The target is the WVELL protein from Jeotgalibacillus, or possibly one domain of it: MMDHQRDELIQLLRSKDTNISYEKAGMLIDLLKEDFEATYAKAGYEYQGQEMAQRVVEQWIQSYGGRIHEIAAMNERYAAILSGDDDVKQ

The starting binder is a nanobody of 126 residues: DVQLVESGGGLVQAGGSLRVSCAASGRTFLILVMGWFRQAPGKEREFVAAISMADGDTYYADSVKGRFTISRDSAKNTVYLQMNSLKPEDTAVYYCAASLYNLEDAVTNRKNWVYWGQGTQVTVSS

Predicted structure:
Amino acid sequence: MMDHQRDELIQLLRSKDTNISYEKAGMLIDLLKEDFEATYAKAGYEYQGQEMAQRVVEQWIQSYGGRIHEIAAMNERYAAILSGDDDVKQ
Amino acid sequence: DVQLVESGGGLVQAGGSLRVSCAASGRTFLILVMGWFRQAPGKEREFVAAISMADGDTYYADSVKGRFTISRDSAKNTVYLQMNSLKPEDTAVYYCAASLYNLEDAVTNRKNWVYWGQGTQVTVSS
């Protein structure tokens, strides 16, 4: 995964959710790529490299990025990233 | 680990109506598009209709446009195909399918549909 491609996805997600940190956005995008790869493998399809990964994650963000908290709450690993230690309570 | 389960198929007279349903379970938050294909005996599986799970945009094959309506219940990850003005040539096994690509990409390349149900028979008698 190229650094500028990952940065593009992070900036796209942050344009949809202005409260998400760069670090959290990066962790979510890494997890999305893992999930897409695993989903294709279970379906018996080969995951076809970085170009495909970029395309499906970008389309996901365009479709669901503005509702990331609602969608991610359906999955424990995504919810854990959003609720992580970036938030310091007084 | 997405599963698609169709229901609602059956026998109907020409000119009649029927609604089929497809429920998705598993990692459904990855699905951008759900849709329907059909396969008549001795023919290749063909596209019928698709709907974007995010915004509800739809796309129909020319052969069903104006007669079939695809819809969704996004809260339940379920899509429906309302089939009106049915003709004997609509007789087929109807397959629910799902794509991880957006609507434009899903409808332009059949290989972009990675999850399939087992199908439900629709038979239209003359």

The site is mostly helical. It combines the target's aromatic residues F36, Y40, W60, Y64 and Y78 with polar and charged ones such as D35, T39, R55 and Q59. The nanobody approaches it with its three binding loops, CDR1, CDR2 and CDR3. Numbering runs sequentially along each chain and follows no antibody scheme.

All structures and binding changes here are a model's predictions, not experimental observations. Every mutation is in the nanobody, and each mutant is built on and compared with the reference, the best design so far.

## Mutant 1: I31P

What does proline do at position 31 in CDR1?

Result: I31P is predicted to weaken binding greatly. Position 31 keeps its backbone hydrogen bond to target Y64, but nearby binder F29 loses its own to target W60, along with its contacts with I71 and N75. A few contacts form elsewhere, yet proline's rigid ring probably distorts the loop.

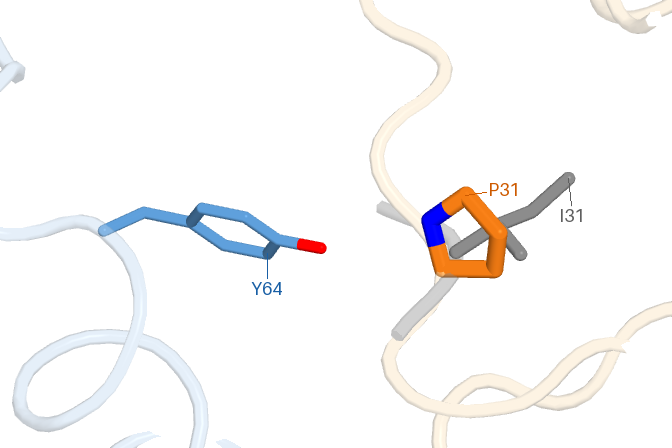
I31P near target Y64, with the old side chain in gray, the new one in orange and target residues in blue. Each close-up shows one of several predicted models, with close polar atoms joined by dashes; the text counts only contacts that most of the models share.

## Mutant 2: V114L

How does a slightly longer side chain fare in CDR3?

Result: V114L ranks about the same. Leucine keeps valine's contacts with target Y40 and Y45 and also reaches A43, with no evident benefit. The reference stays.

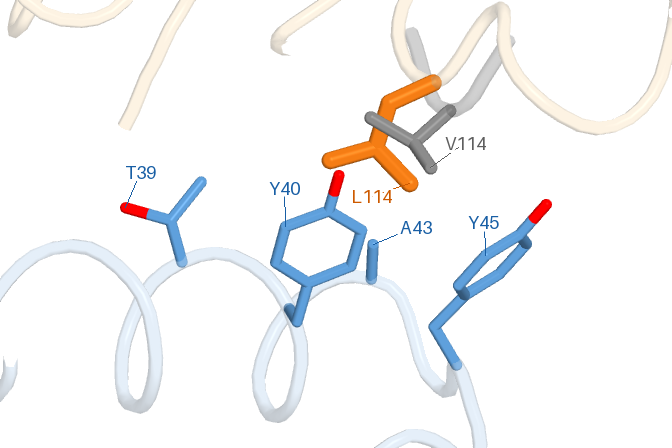
V114L beside target T39, Y40, A43 and Y45.

## Mutant 3: L30N

What follows when a CDR1 leucine becomes a polar residue of similar size?

Result: The modelled interaction gets weaker. Leucine rests against target D35, F36 and T39, whereas asparagine only grazes them and W60. An amide seems a poor substitute for hydrocarbon beside these aromatic rings.

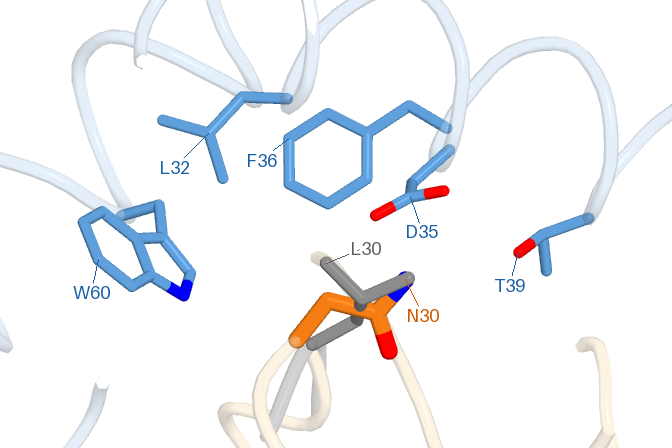
L30N with target L32, D35, F36, T39 and W60.

## Mutant 4: R27S

What happens when serine replaces a CDR1 arginine?

Result: The ranking is essentially unchanged. Arginine forms a salt bridge with target D35 and hydrogen bonds to its backbone and to T39. Serine makes no lasting contact, and binder L30 slips away from T39. The polar bonds may be worth little net, perhaps because water competes for them. R27 stays.

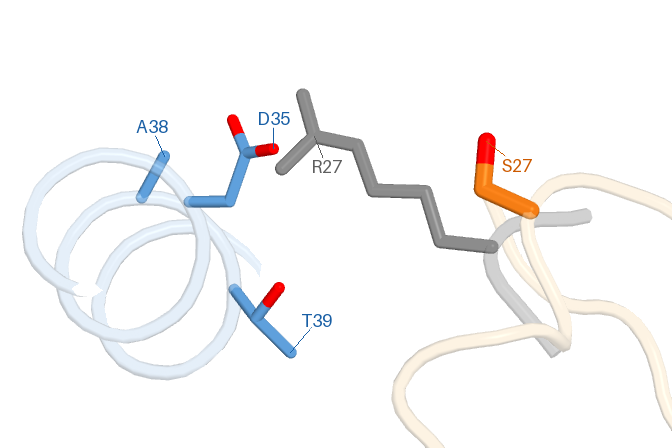
R27S near target D35, A38 and T39.

## Mutant 5: F29L+Y115T

What comes of replacing an aromatic residue in both CDR1 and CDR3?

Result: F29L+Y115T is predicted to strengthen binding and becomes the reference. Leucine 29 retains the backbone hydrogen bond to target W60 and the contacts with N75 and Y78, but not I71. Threonine 115 gives up tyrosine's hydrogen bond to the target's T39 backbone and its packing against T39 and A43. Binder R27 settles against target D35, while L30 leaves T39.

These changes are mostly losses, so they do not explain the gain, and neither mutation can be credited alone.

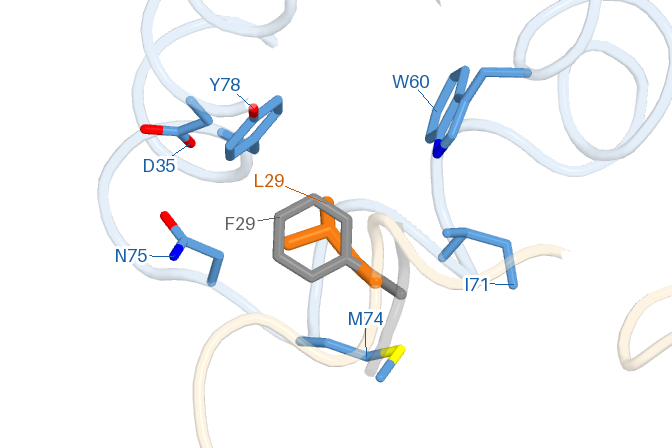
F29L among target D35, W60, I71, M74, N75 and Y78.

## Mutant 6: L30F+L100R

How do a ring in CDR1 and a positive charge in CDR3 fare together?

Result: The pair ranks far lower. Phenylalanine 30 extends leucine's contacts to target L32, V56 and W60. Arginine 100 touches target F36 and V56 but loses leucine's hold on T39 and Y40, and binder V114 also leaves Y40. A charge in nonpolar surroundings or crowding by the ring could be responsible.

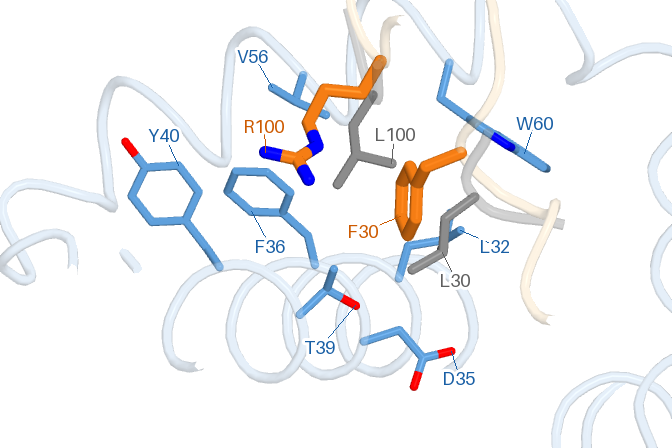
L30F+L100R with target L32, D35, F36, T39, Y40, V56 and W60.

## Mutant 7: L30M+V114M

What does flexible methionine bring to positions 30 and 114?

Result: This mutant underperforms in silico. Methionine 30 adds contacts with target L32 and W60, while methionine 114 trades Y40 for A43. Binder L100 also loses Y40, and R27 shifts its packing from target D35 to A38. The looser hold on Y40 may matter, though the two mutations cannot be separated.

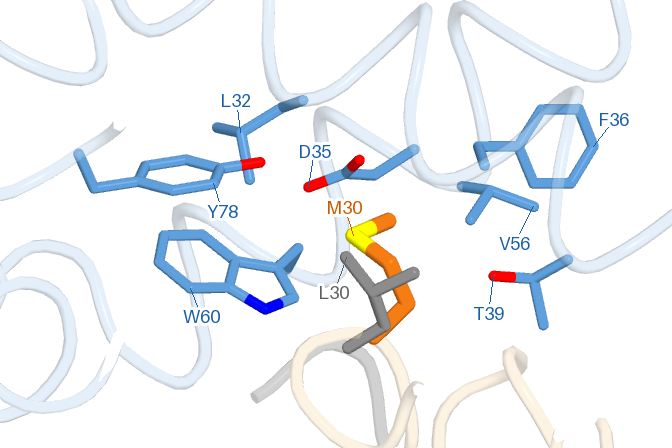
L30M with target L32, D35, F36, T39, V56, W60 and Y78.

## Mutant 8: I31V

Does it matter if the side chain at position 31 loses one carbon?

Result: Predicted binding holds steady. Both residues meet target Y64 through a backbone hydrogen bond, which plausibly leaves the trimmed carbon with little role. I31 is retained.

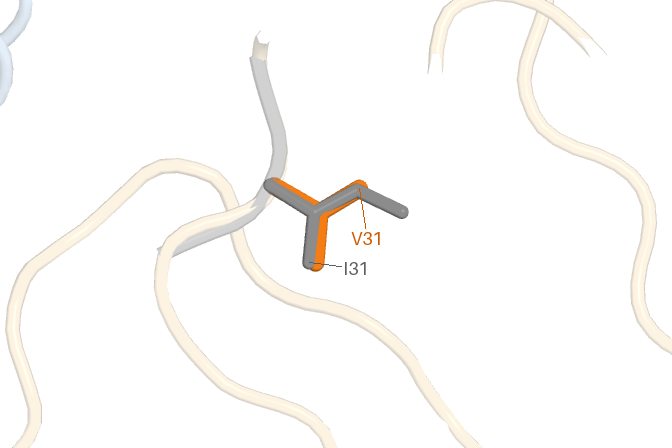
I31V, with no target residue close enough to be drawn.

## Mutant 9: D105S

What is the effect of exchanging a CDR3 aspartate for serine?

Result: D105S is less likely to bind, by the model. Aspartate forms a salt bridge with target R55 and a hydrogen bond to Q59, while the shorter, neutral serine only brushes both. Binder K76 also comes near the like-charged target R67. Losing the aspartate's bonds is the likeliest cost, despite a regained hydrogen bond from binder R27 to the target's D35 backbone.

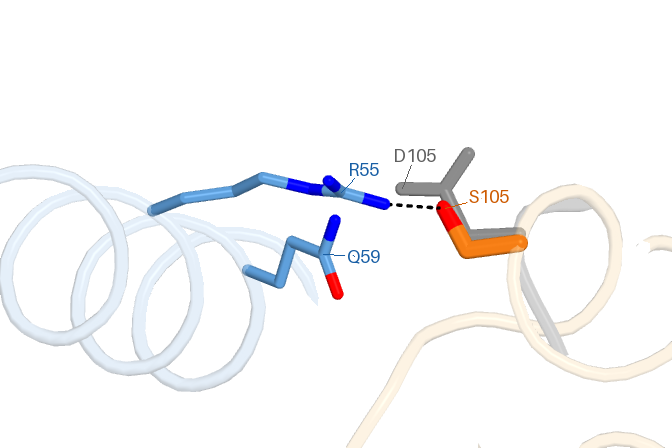
D105S beside target R55 and Q59.

## Mutant 10: L32F+Y101L

What if CDR1 gains an aromatic ring while CDR3 loses one?

Result: The mutant ranks much lower. In the reference, binder L32 nestles against target Q59, W60 and Y64, and binder Y101 lies against R55 and V56. The model cannot place the mutant with confidence, so its contacts are unknown and either mutation could be responsible.

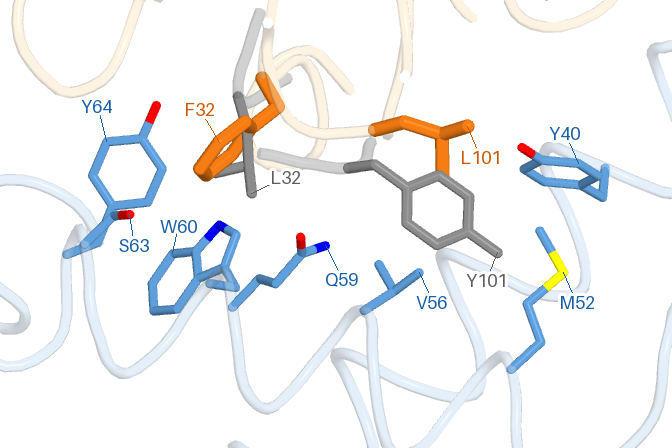
L32F+Y101L with target Y40, M52, V56, Q59, W60, S63 and Y64.

## Mutant 11: I31Y

How does position 31 respond to a large aromatic residue?

Result: I31Y performs on a par with the reference in silico and is not carried forward. The backbone hydrogen bond to target Y64 persists, and tyrosine reaches T39. Binder L29 and L32 pick up target I71 and S63, respectively. There appears to be room for the ring, but no reward for it.

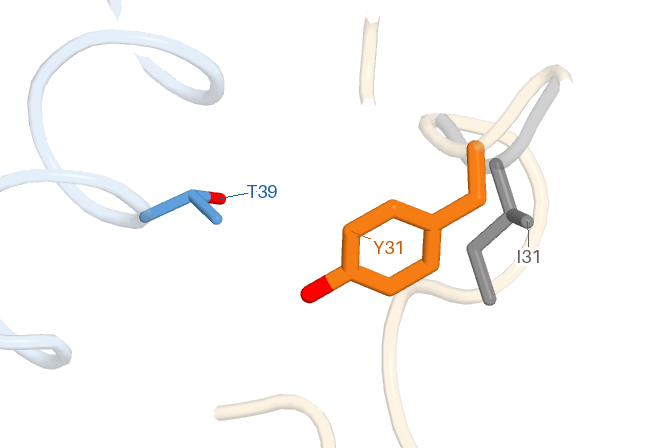
I31Y near target T39.

## Mutant 12: L100F

What does phenylalanine do at position 100 in CDR3?

Result: The modelled interaction is about as strong as before. The ring keeps leucine's contacts with target F36, T39 and Y40 and adds V56. This largely nonpolar patch seems to accept either residue, and L100 stays.

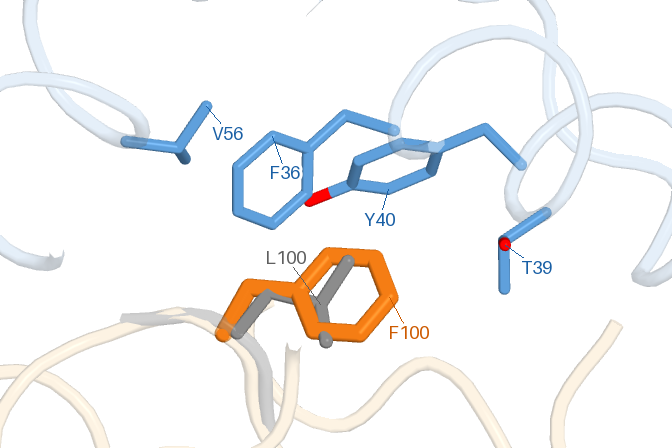
L100F against target F36, T39, Y40 and V56.

## Mutant 13: A54M

What happens when a CDR2 alanine grows into methionine?

Result: A54M is predicted to weaken binding sharply. Methionine keeps alanine's contacts with target S63 and Y64 and extends to R67. Binder D1 gains a salt bridge to target K42, and L29 reaches I71. These gains do not explain the drop, though the longer side chain may fit poorly where alanine sits close to the helix.

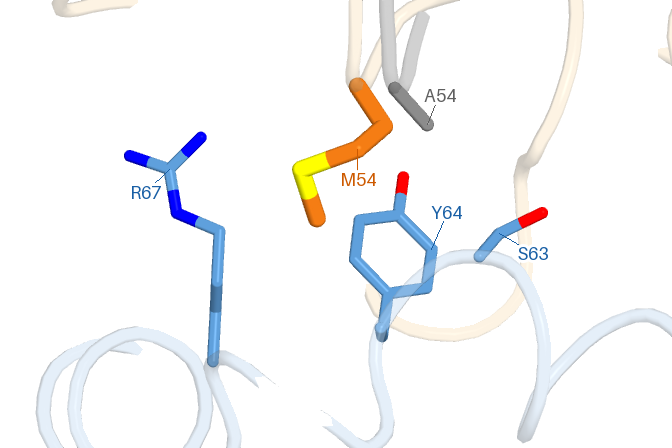
A54M beside target S63, Y64 and R67.

## Mutant 14: L100W

How does tryptophan fare at position 100?

Result: L100W ranks far below the reference. It touches target F36, T39, Y40 and V56, just as phenylalanine does, and binder L29 gains target I71. The contacts alone do not account for the difference, but the double ring may be too bulky for this patch.

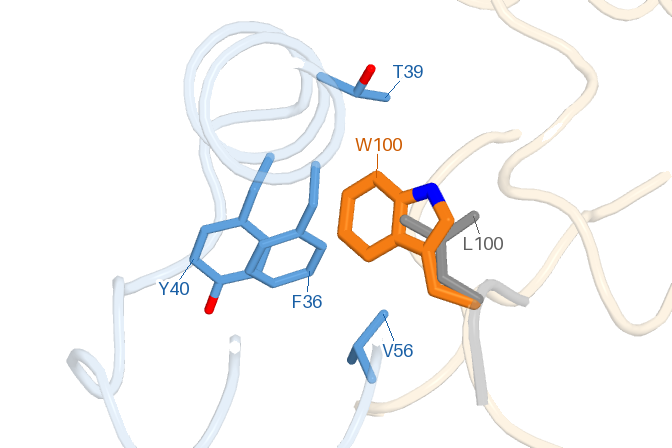
L100W against target F36, T39, Y40 and V56.

## Mutant 15: T28N+I31L

What do two conservative changes in CDR1 add up to?

Result: The pair is less likely to bind, by the model. Position 28 skims target M74 before and after, and position 31 keeps its backbone hydrogen bond to Y64. The contacts offer no explanation, and neither mutation is tested alone.

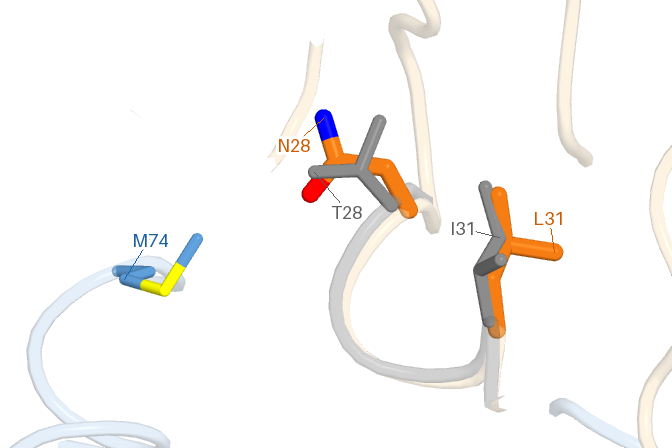
T28N+I31L, with target M74.

## Mutant 16: L30Y+L100Y

What follows when the leucines at 30 and 100 both become tyrosine?

Result: The modelled interaction gets much weaker. Tyrosine 30 forms hydrogen bonds to target D35 and Y78 and touches target L32, but loses F36. Binder R27 stops packing against D35, while tyrosine 100 keeps leucine's partners, target F36, T39 and Y40. The added bulk or partly buried hydroxyls may cost more than the new bonds repay.

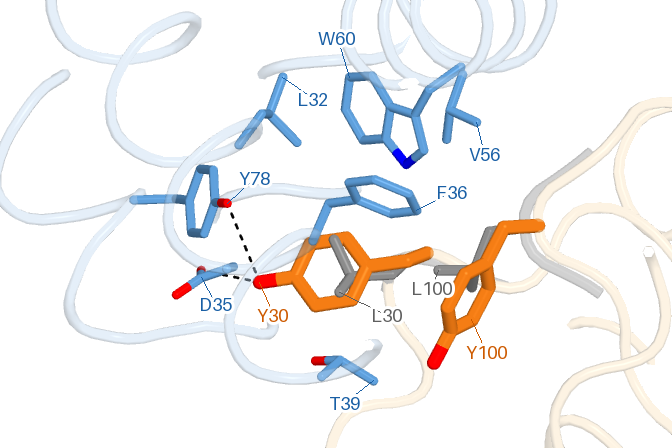
L30Y+L100Y with target L32, D35, F36, T39, V56, W60 and Y78.

## Mutant 17: R27K

Does it matter which positive residue occupies position 27?

Result: R27K outperforms the reference in silico and replaces it. Lysine keeps the packing and salt bridge with target D35, although it comes near the like-charged R77. Binder D1, in the framework, gains a salt bridge with target K42. That may help, but the same bridge appears with A54M, and serine at 27 costs nothing evident, so the reason is uncertain.

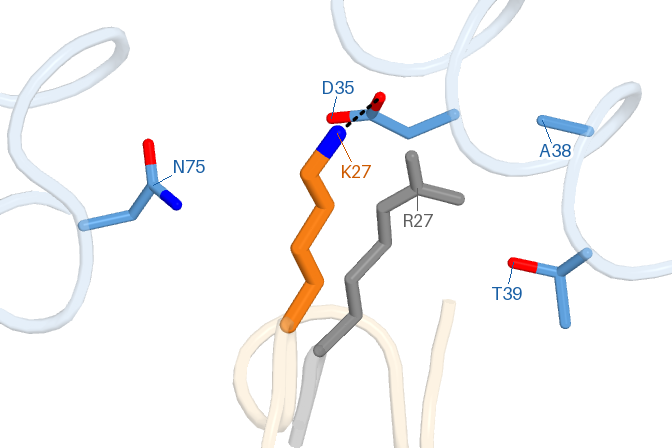
R27K near target D35, A38, T39 and N75.

## The final design

The best design overall carries R27K+F29L+Y115T: DVQLVESGGGLVQAGGSLRVSCAASGKTLLILVMGWFRQAPGKEREFVAAISMADGDTYYADSVKGRFTISRDSAKNTVYLQMNSLKPEDTAVYYCAASLYNLEDAVTNRKNWVTWGQGTQVTVSS

It ranks far higher than the starting nanobody, and its interface is predicted with confidence.

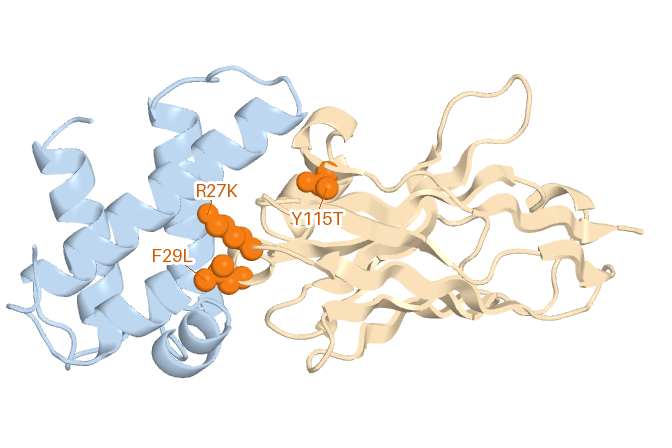
The final complex, with the target in pale blue, the binder in pale orange and the side chains that differ from the start as orange spheres.

## What this target wants

The predictions favor moderately sized hydrophobic side chains against the target's aromatic patches. Leucine at binder position 30 meets target D35 and F36, and every mutant that replaces it ranks lower, though only L30N does so in isolation. Position 100 takes leucine or phenylalanine against target F36, T39 and Y40, and position 114 takes valine or leucine against Y40 and Y45. Binder L32 and Y101 are best retained, although they are only tested together.

The favored design also has backbone hydrogen bonds from binder positions 29, 31, 54 and 102 to target W60, Y64, R67 and Q59, respectively. Position 31 accepts isoleucine, valine or tyrosine. Among charged residues, the model prefers aspartate at 105, facing target R55 and Q59, and lysine at 27, facing D35. Leucine at 29 and threonine at 115 are favored as a pair.

The predictions argue against proline at 31, asparagine at 30, methionine in place of the small alanine at 54, tryptophan at 100 and serine at 105. On this surface, touching more target residues is no guarantee of stronger predicted binding.